# A helical minibinder against a Spirochaetota glutaredoxin domain

The starting design is a 91-residue minibinder that lays its second and third helices across a glutaredoxin domain-containing protein from Spirochaetota. Nothing here was measured: structures and effects on binding alike are computed.

Target: MLKKHERYNMFESIQWLEKEGRGNPAGLTLLTLSTCGFCKSARRYLEERGLAFRYLELNTISPEDKTAIKEEFRAKFERRPSFPTLIIEENRFLVGFNKEQWDEEIFPDNA

Starting binder: GMSLEEFLESKEFKAQQREMERDLQKLLRKHSGSKRKQKLVQEFFSELGYIQLEAIDKGLSPEEVKRLIREMRREFRRILRKNGMSYKFKQ

A model of the two together, with the target as the first chain:
């Protein structure tokens, strides 16, 4: 009865790449660069576990979108994004791919 | 010489990234019991990402990127040493 449909509102003007899987793709947002090998490891992790997520490559989007993402990330998390960065539920983030940490943060009930 | 785009897609740069990732993952596993030490490793990821994005935004040359990465790796080794995390990654 309340407005439960409006759960994810960061980056709403951005055209994301989306991967199909379990969950809402807006619940897992991956910031990457197309030339970043660490980012490929992070994407593979999510894909191998069948998770829905959205991502983009900041070096391939418009300057306006890149600025908006950097500004919104800084406004919420008080630092500039690095790569890869995984934003979880729009309320926390992980920098760099750390399989053990990602296992704990993404699947806390299985820990 | 080689353009920045060609360098970032090169086998040389990709191999360097794989070596660095292997080294970082070893440090994360070795220090899995210390959130503080794991955070130090994650700050290294932050610096690598900033270098690449800044290079792309400003049009830095491959030589400038190589120099920045060398300087950052030297500083990271110094930080690791000061924190009891000395590292020797070549086997």
């Amino acid at each position: 009865m309340l407005k439960k449909h409006e759960r994810y509102n960061m980056f709403e003007s951005i055209q994301w790449l989306e991967k199909e899987g379990r969950g809402n793709p807006a619940g897992l947002t991956l910031l990457t660069l197309s030339t970043c090998g660490f980012c490929k490891s992070a994407r593979r992790y999510l894909e191998e576990r069948g998770l829905a997520f959205r991502y983009l490559e900041l070096n391939t989007i418009s300057p306006e979108d890149k600025t908006a993402i950097k500004e919104e990330f800084r406004a919420k998390f008080e630092r500039r994004p690095s790569f890869p960065t995984l934003i979880i539920e729009e309320n926390r983030f992980l920098v760099g791919f750390n399989k053990e940490q990602w296992d704990e943060e993404i699947f806390p009930d299985n820990a | 010489g080689m353009s920045l785009e060609e360098f970032l897609e090169s086998k040389e740069f990709k191999a360097q990234q794989r070596e660095m990732e292997r080294d970082l993952q070893k440090l994360l596993r070795k220090h899995s019991g210390s959130k503080r030490k794991q955070k130090l490793v994650q700050e290294f990821f932050s610096e690598l990402g900033y270098i690449q994005l800044e290079a792309i935004d400003k049009g830095l040359s491959p030589e400038e990127v190589k120099r920045l990465i060398r300087e950052m790796r030297r500083e990271f080794r110094r930080i690791l040493r000061k924190n009891g995390m000395s590292y020797k990654f070549k086997q």

Binder helix 2 runs from target Thr35 past Phe38 to Asn98. Helix 3 crosses the target's Arg79–Phe83 loop and reaches its Lys66 and Lys70. Below, target residues are identified as such, and all others are the binder's. Each trial is compared with the parent sequence, the best design so far.

## Trial 1: S32N + Q42F + Y50K

This combination ranks far worse and is dropped. Lys50 puts a positive charge beside target Arg80, where tyrosine packed and bonded to the backbone. Phe42 loses hydrogen bonds to target Val95 and Gln101, while Asn32 makes no lasting contact. Repulsion and lost bonds may both contribute.

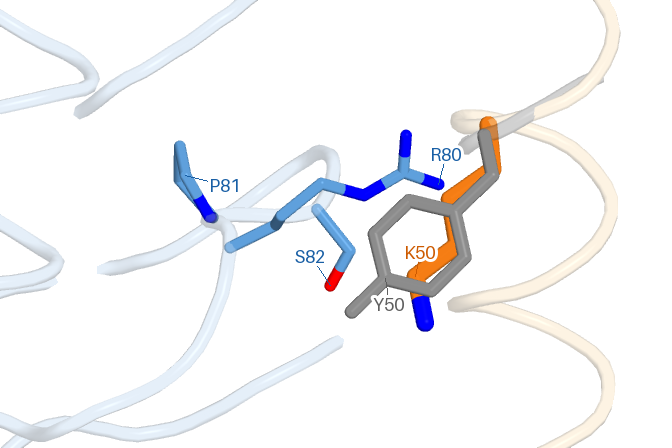
Y50K beside target Arg80, Pro81 and Ser82, with the old side chain gray, the new one orange and target residues blue. Only one of the repeated predictions is pictured each time, with dashes for its possible hydrogen bonds; the text counts only contacts that most of the models share.

## Trial 2: S46A + I56M

The pair is predicted to stabilize the complex greatly and is carried forward. Ala46 keeps the hydrogen bond to target Ser82, which uses the binder's backbone and needs no hydroxyl. Met56 retains target Asn59 and also reaches Thr35. Its length may help, but neither mutation is tested alone.

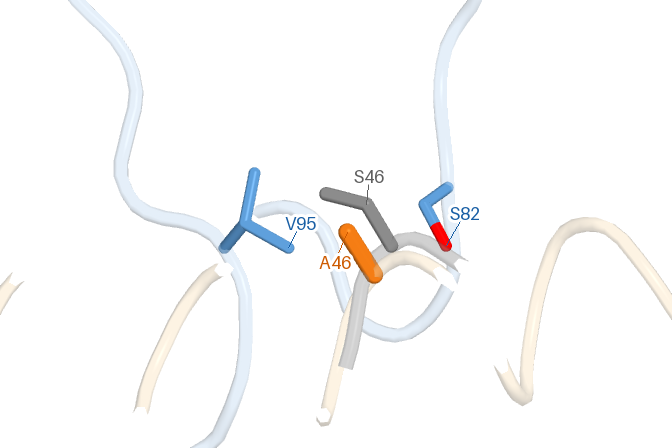
S46A near target Ser82 and Val95.

## Trial 3: E21M + L24Y + G49N

The modelled interface improves, and all three mutations join the parent sequence. Where glycine hardly reached, Asn49 sits against target Cys36, Phe38 and Phe83 and bonds to the Phe83 backbone. Tyr24 keeps leucine's contact with target Phe38, adding packing and a backbone hydrogen bond at Phe97. Met21 trades a bond to target Ser41 for contact with Gly37. Fuller packing and the new bonds probably outweigh those lost by Gln17 and Gln25.

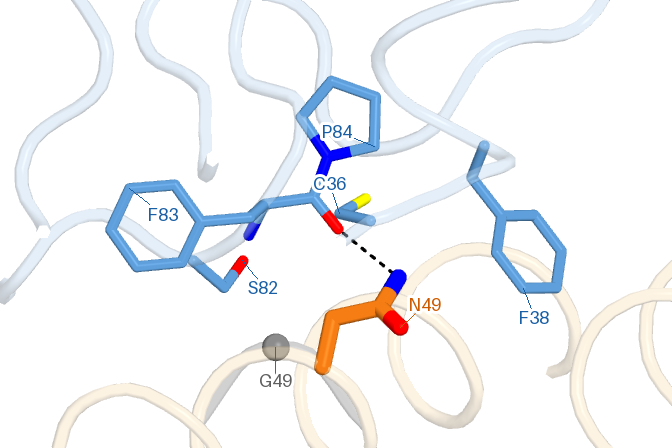
G49N among target Cys36, Phe38 and Phe83.

## Trial 4: L28F + E47I + L53K

The variant ranks far worse, with no reliable pose. Ile47 cannot form glutamate's salt bridges to target Arg79 and Arg80. Lys53 would bring charge to a site lined by target Leu33, Phe83 and Lys66, and Phe28 would add bulk at target Asn98. Any could be responsible.

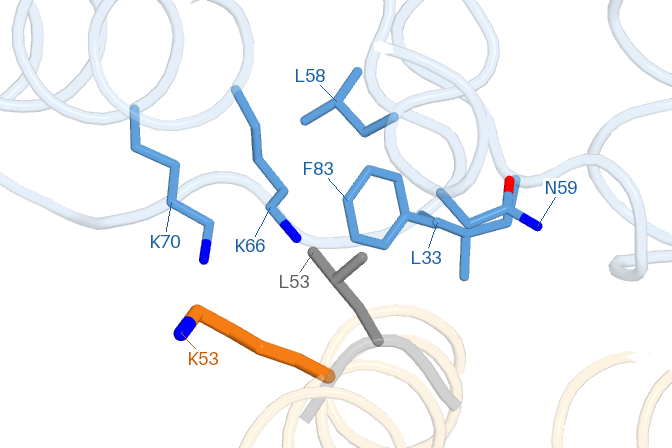
L53K, overlaid on the parent's pose, near target Leu33, Lys66 and Phe83.

## Trial 5: D57E + S61T

Predicted binding is essentially unchanged, so the parent sequence stays. Glu57 preserves both salt bridges to target Lys66 and Lys70, suggesting that charge matters more here than length. Residue 61 remains off the interface.

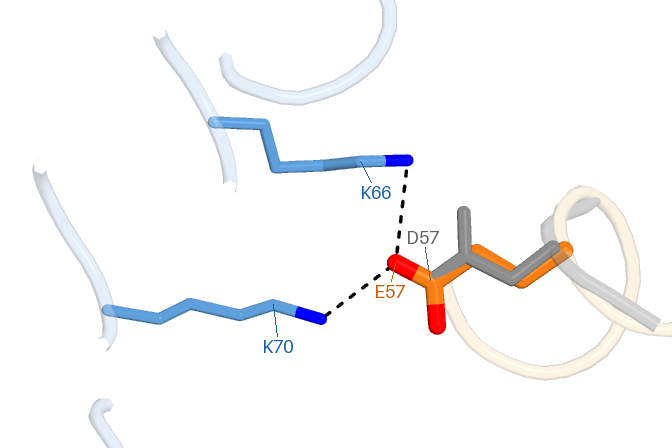
D57E with target Lys66 and Lys70.

## Trial 6: L8F + E9Q + Y24F

These mutations are predicted to impair binding severely. Phe24 keeps the aromatic packing but lacks the hydroxyl that bonded to the target Phe97 backbone. That loss is the likeliest cause, since residues 8 and 9 meet target Thr35 much as before, though it is not isolated.

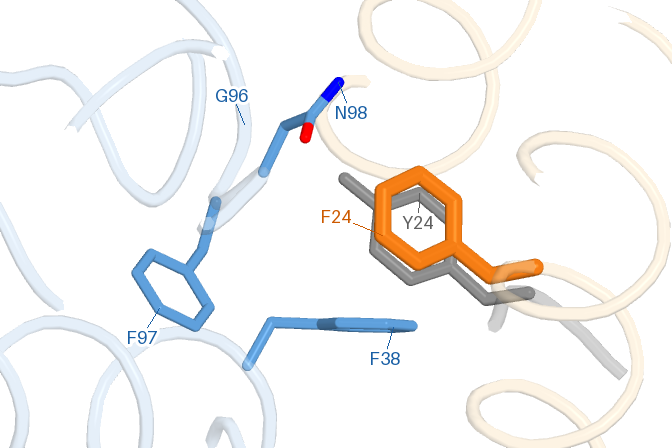
Y24F beside target Phe38 and Phe97.

## Trial 7: E43H + Y50W + M56Q

The result is a far poorer predicted binder that cannot be placed with confidence. His43 removes the charge paired with target Arg79, and Gln56 is more polar than the methionine against target Asn59. Trp50 may be too large for tyrosine's place against target Arg80 and Phe83.

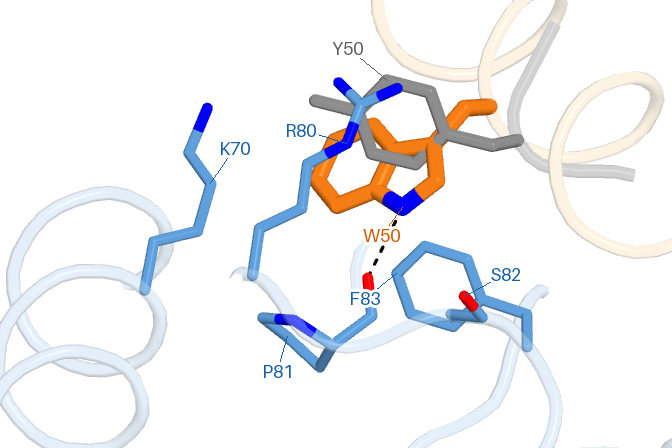
Y50W near target Arg80 and Phe83.

## Trial 8: K35I + A46L + N49Q

Here the modelled interface deteriorates sharply, and the binder shifts. Ile35 loses the salt bridge to target Glu104, and Leu46 loses alanine's backbone bond to target Phe83. Gln49 still bonds to target Phe83 but leaves Cys36 and Phe38. The larger residues at 46 and 49 may push the helix out of position.

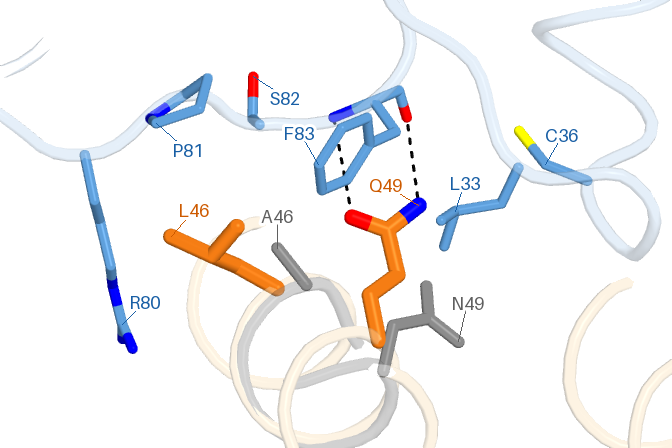
N49Q + A46L near target Cys36, Ser82 and Phe83, with the old binder overlaid on the new pose.

## Trial 9: Q17D + M20D

The ranking hardly moves, and neither mutation is kept. Asp17 still bonds to the target Gly37 backbone, and Asp20 still touches target Phe38. Asn49's contact with target Phe38 disappears without evident cost.

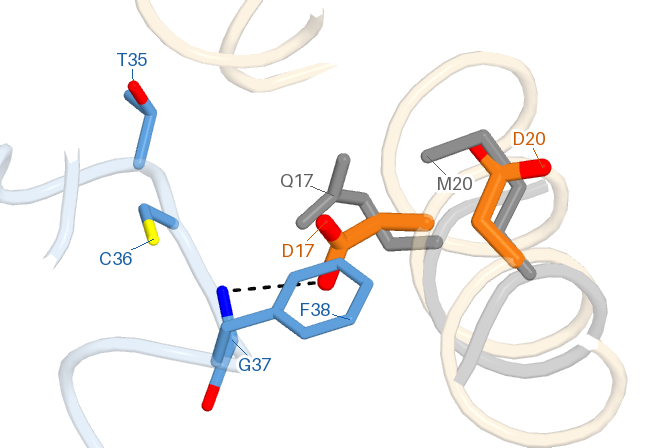
Q17D + M20D beside target Gly37 and Phe38.

## Trial 10: F45V + Y50H

Together these are predicted to destabilize the complex greatly. Val45 still touches target Phe38, but offers less surface than a ring. His50 gains hydrogen bonds to target Arg80 and Pro81 while losing Phe83. The new bonds apparently cannot replace the larger aromatics' packing.

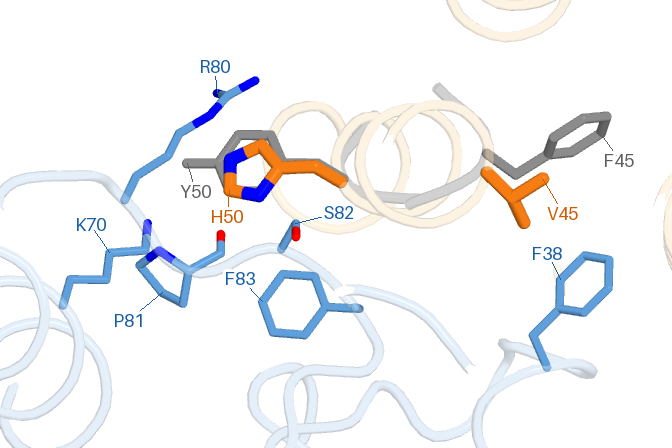
Y50H + F45V with target Phe38, Arg80, Pro81 and Phe83.

## Trial 11: E9D + L28I

This pair ranks worse. Ile28 only grazes target Asn98, where leucine packed, and Asp9 loses a marginal contact with target Thr35. Branching nearer the backbone may suit position 28 less well, although Leu8 and Gln17 also lose contacts.

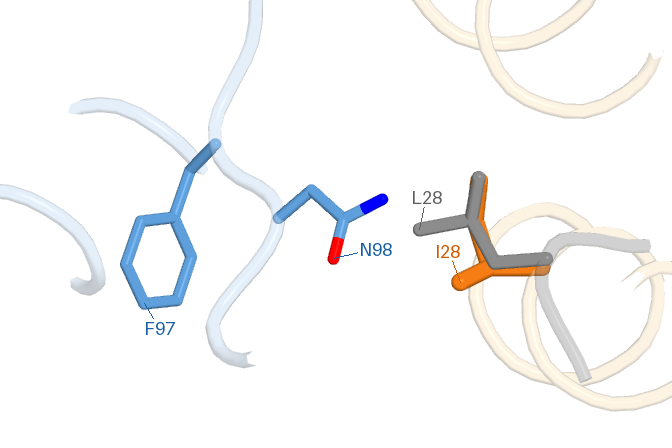
L28I near target Phe97 and Asn98.

## Trial 12: Q38N + A46Y

A much poorer predicted binder results. The shorter Asn38 loses the bond to target Asn98. Tyr46 spreads over target Arg79 to Ser82 but gives up the Phe83 backbone bond, and helix 2 loses contacts. Bulk at 46 may gain local packing at the expense of overall fit.

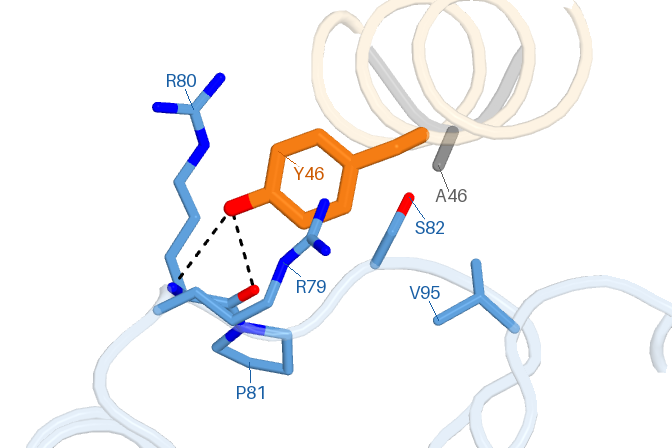
A46Y along target Arg79 to Ser82, with the old binder overlaid on the new pose.

## Trial 13: Q16M + M20D

This variant ranks about level with the parent sequence, which is retained. Residue 16 has no stable contact before or after. Asp20 again replaces methionine against target Phe38, suggesting a tolerant position.

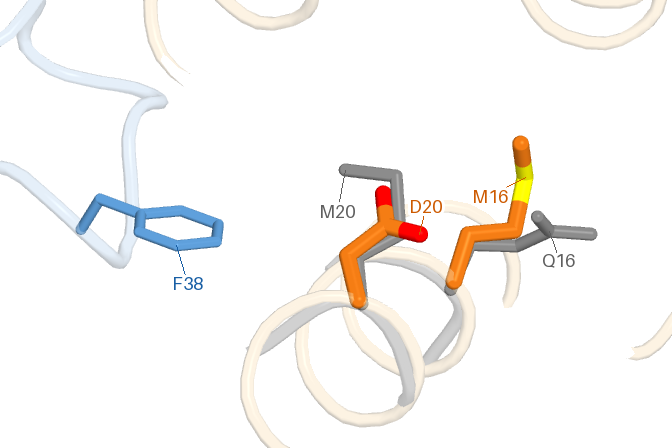
M20D + Q16M with target Phe38.

## Trial 14: Y50E + Q52H

The two mutations are predicted to impair binding heavily, leaving no trustworthy pose. Glu50 might seem a natural partner for target Arg80, but it removes the ring that packed there. His52 replaces a glutamine bonded to target Thr35. Their effects cannot be separated.

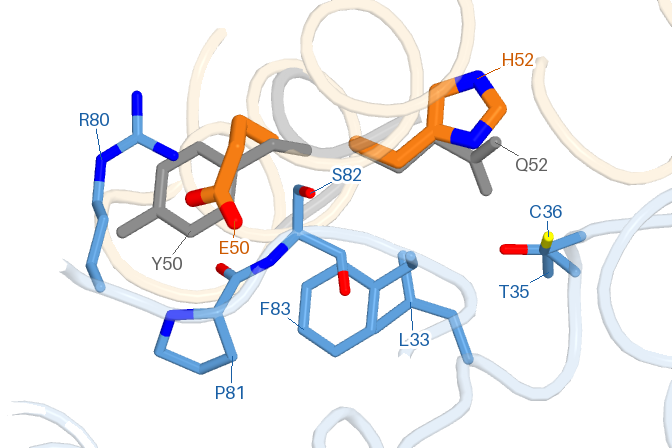
Y50E + Q52H, overlaid on the parent's pose, near target Thr35, Arg80 and Phe83.

## Trial 15: M21F + Q52A

The modelled interface deteriorates. Phe21 keeps target Phe38 and exchanges Gly37 for Ser41. Ala52 loses glutamine's packing against target Leu33 and Thr35 along with its hydrogen bond, plausibly the greater cost.

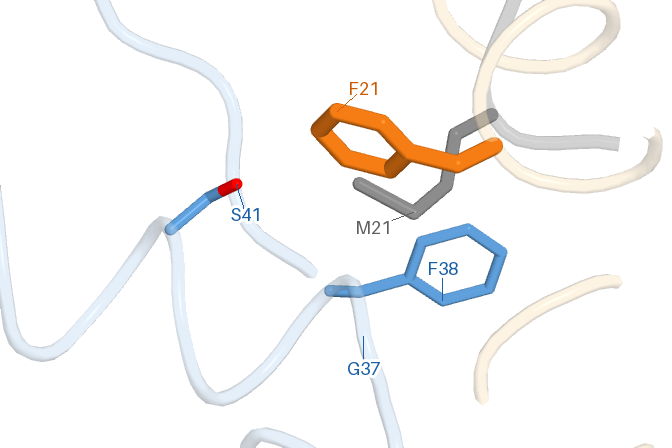
M21F beside target Gly37, Phe38 and Ser41.

## Trial 16: M21E + Q38K + M56V

These three rank far worse. Lys38 gains a salt bridge to target Glu100 but loses the Asn98 bond. Glu21 returns a charge to the side of target Phe38, and Val56 falls short of target Asn59. The new ion pair seems unable to offset these changes.

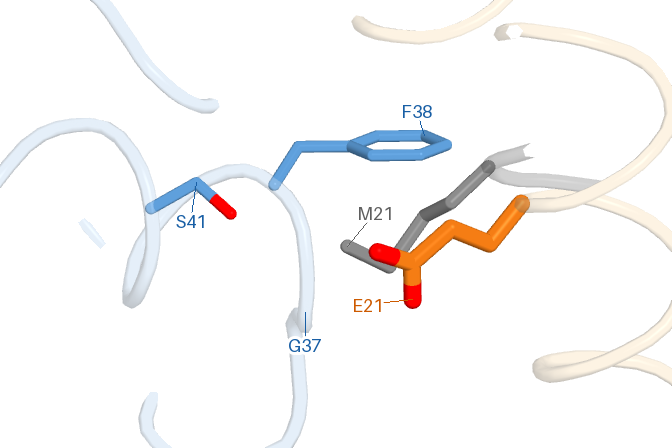
M21E near target Gly37, Phe38 and Ser41.

## Trial 17: F45D + A46L + L53I

This set is predicted to destabilize the complex severely, and its pose is uncertain. Asp45 would place a charge against target Phe38, Leu46 could crowd target Ser82, and Ile53 reshapes a side chain that nestled against target Leu33 and Phe83. No single cause can be assigned.

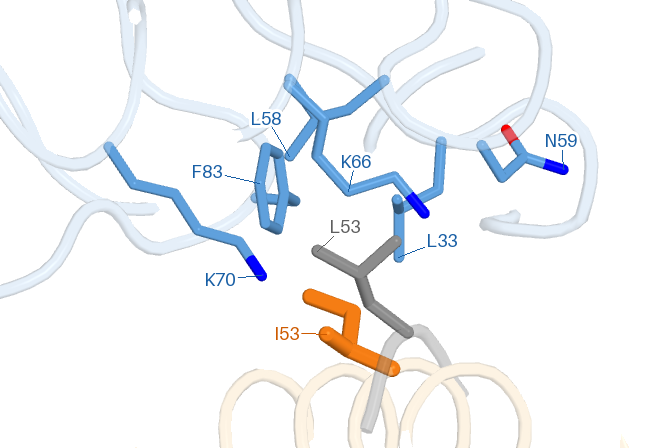
L53I among target Leu33, Asn59, Lys66 and Phe83.

## Trial 18: E9Q + E43W + D57E

Predicted binding holds about steady, and the parent sequence stays. Trp43 gives up the salt bridge to target Arg79, which therefore looks dispensable. Glu57 again pairs with both target lysines, and Gln9 remains marginal. Ala46's backbone bond to target Phe83 also goes, so losing it is unlikely by itself to explain trials 8 and 12.

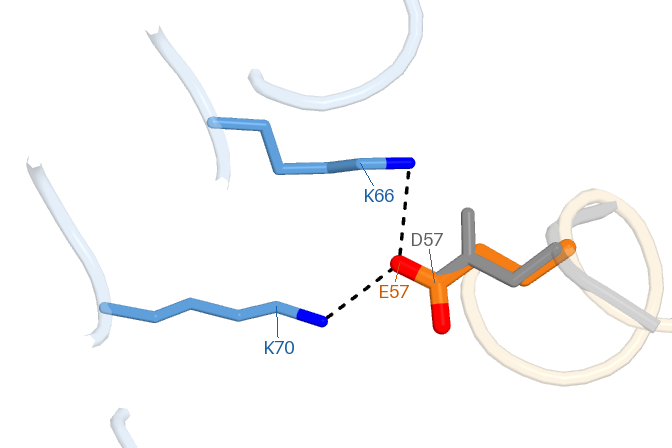
D57E facing target Lys66 and Lys70.

## Trial 19: Y24F + Y50M

Replacing both tyrosines gives a far poorer predicted binder. Phe24 loses its packing and hydrogen bond at target Phe97. Met50 still touches target Arg80 and Phe83, although a flexible chain may fit them less well than a ring.

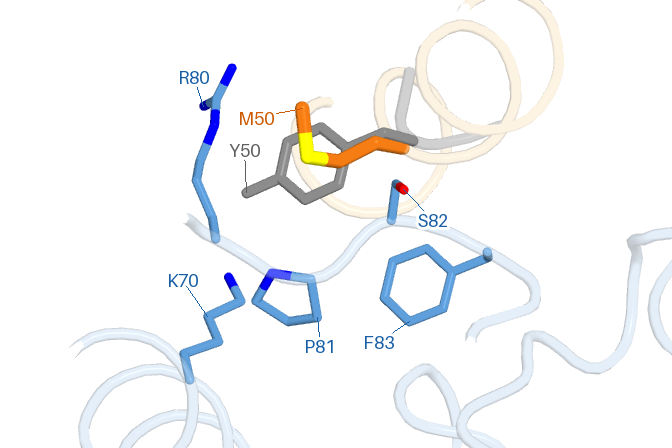
Y50M beside target Arg80 and Phe83.

## The design with E21M + L24Y + S46A + G49N + I56M

The best design comes from trial 3 and includes the mutations of trial 2. It ranks far better than the start, with a confidently predicted interface.

Final binder: GMSLEEFLESKEFKAQQREMMRDYQKLLRKHSGSKRKQKLVQEFFAELNYIQLEAMDKGLSPEEVKRLIREMRREFRRILRKNGMSYKFKQ

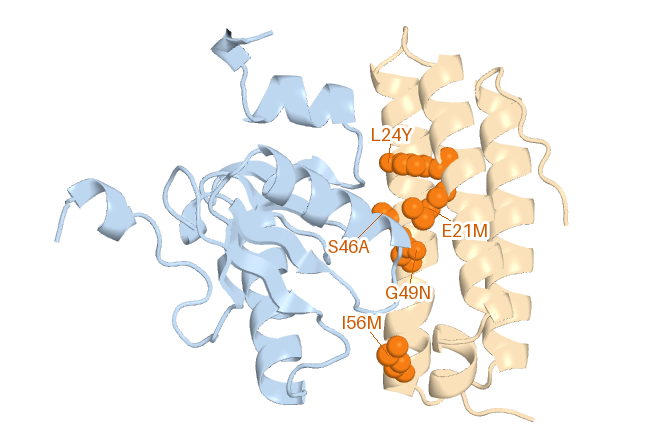
The final complex, with the target pale blue, the binder pale orange and side chains changed from the start as orange spheres.

## What this target wants

The predictions favor nonpolar packing around target Phe38 and Phe83, secured by hydrogen bonds to exposed target backbone. Met21, Phe45 and Leu53 supply packing, while Tyr24 and Asn49 supply both. They also favor a small residue at 46, tyrosine at 50, glutamine at 52, leucine at 28 and methionine at 56. Around this core, the preferred design sets acids at 47 and 57 against the target's arginines and lysines, and glutamines at 38 and 42 against target Asn98.

Positions 17, 20 and 43 appear more tolerant. The models disfavor bulk at 46, removal of the Tyr24 hydroxyl, charge at 21, 45 or 53, and every replacement tried for Tyr50. Because the mutations always came in groups, each of these preferences remains an inference.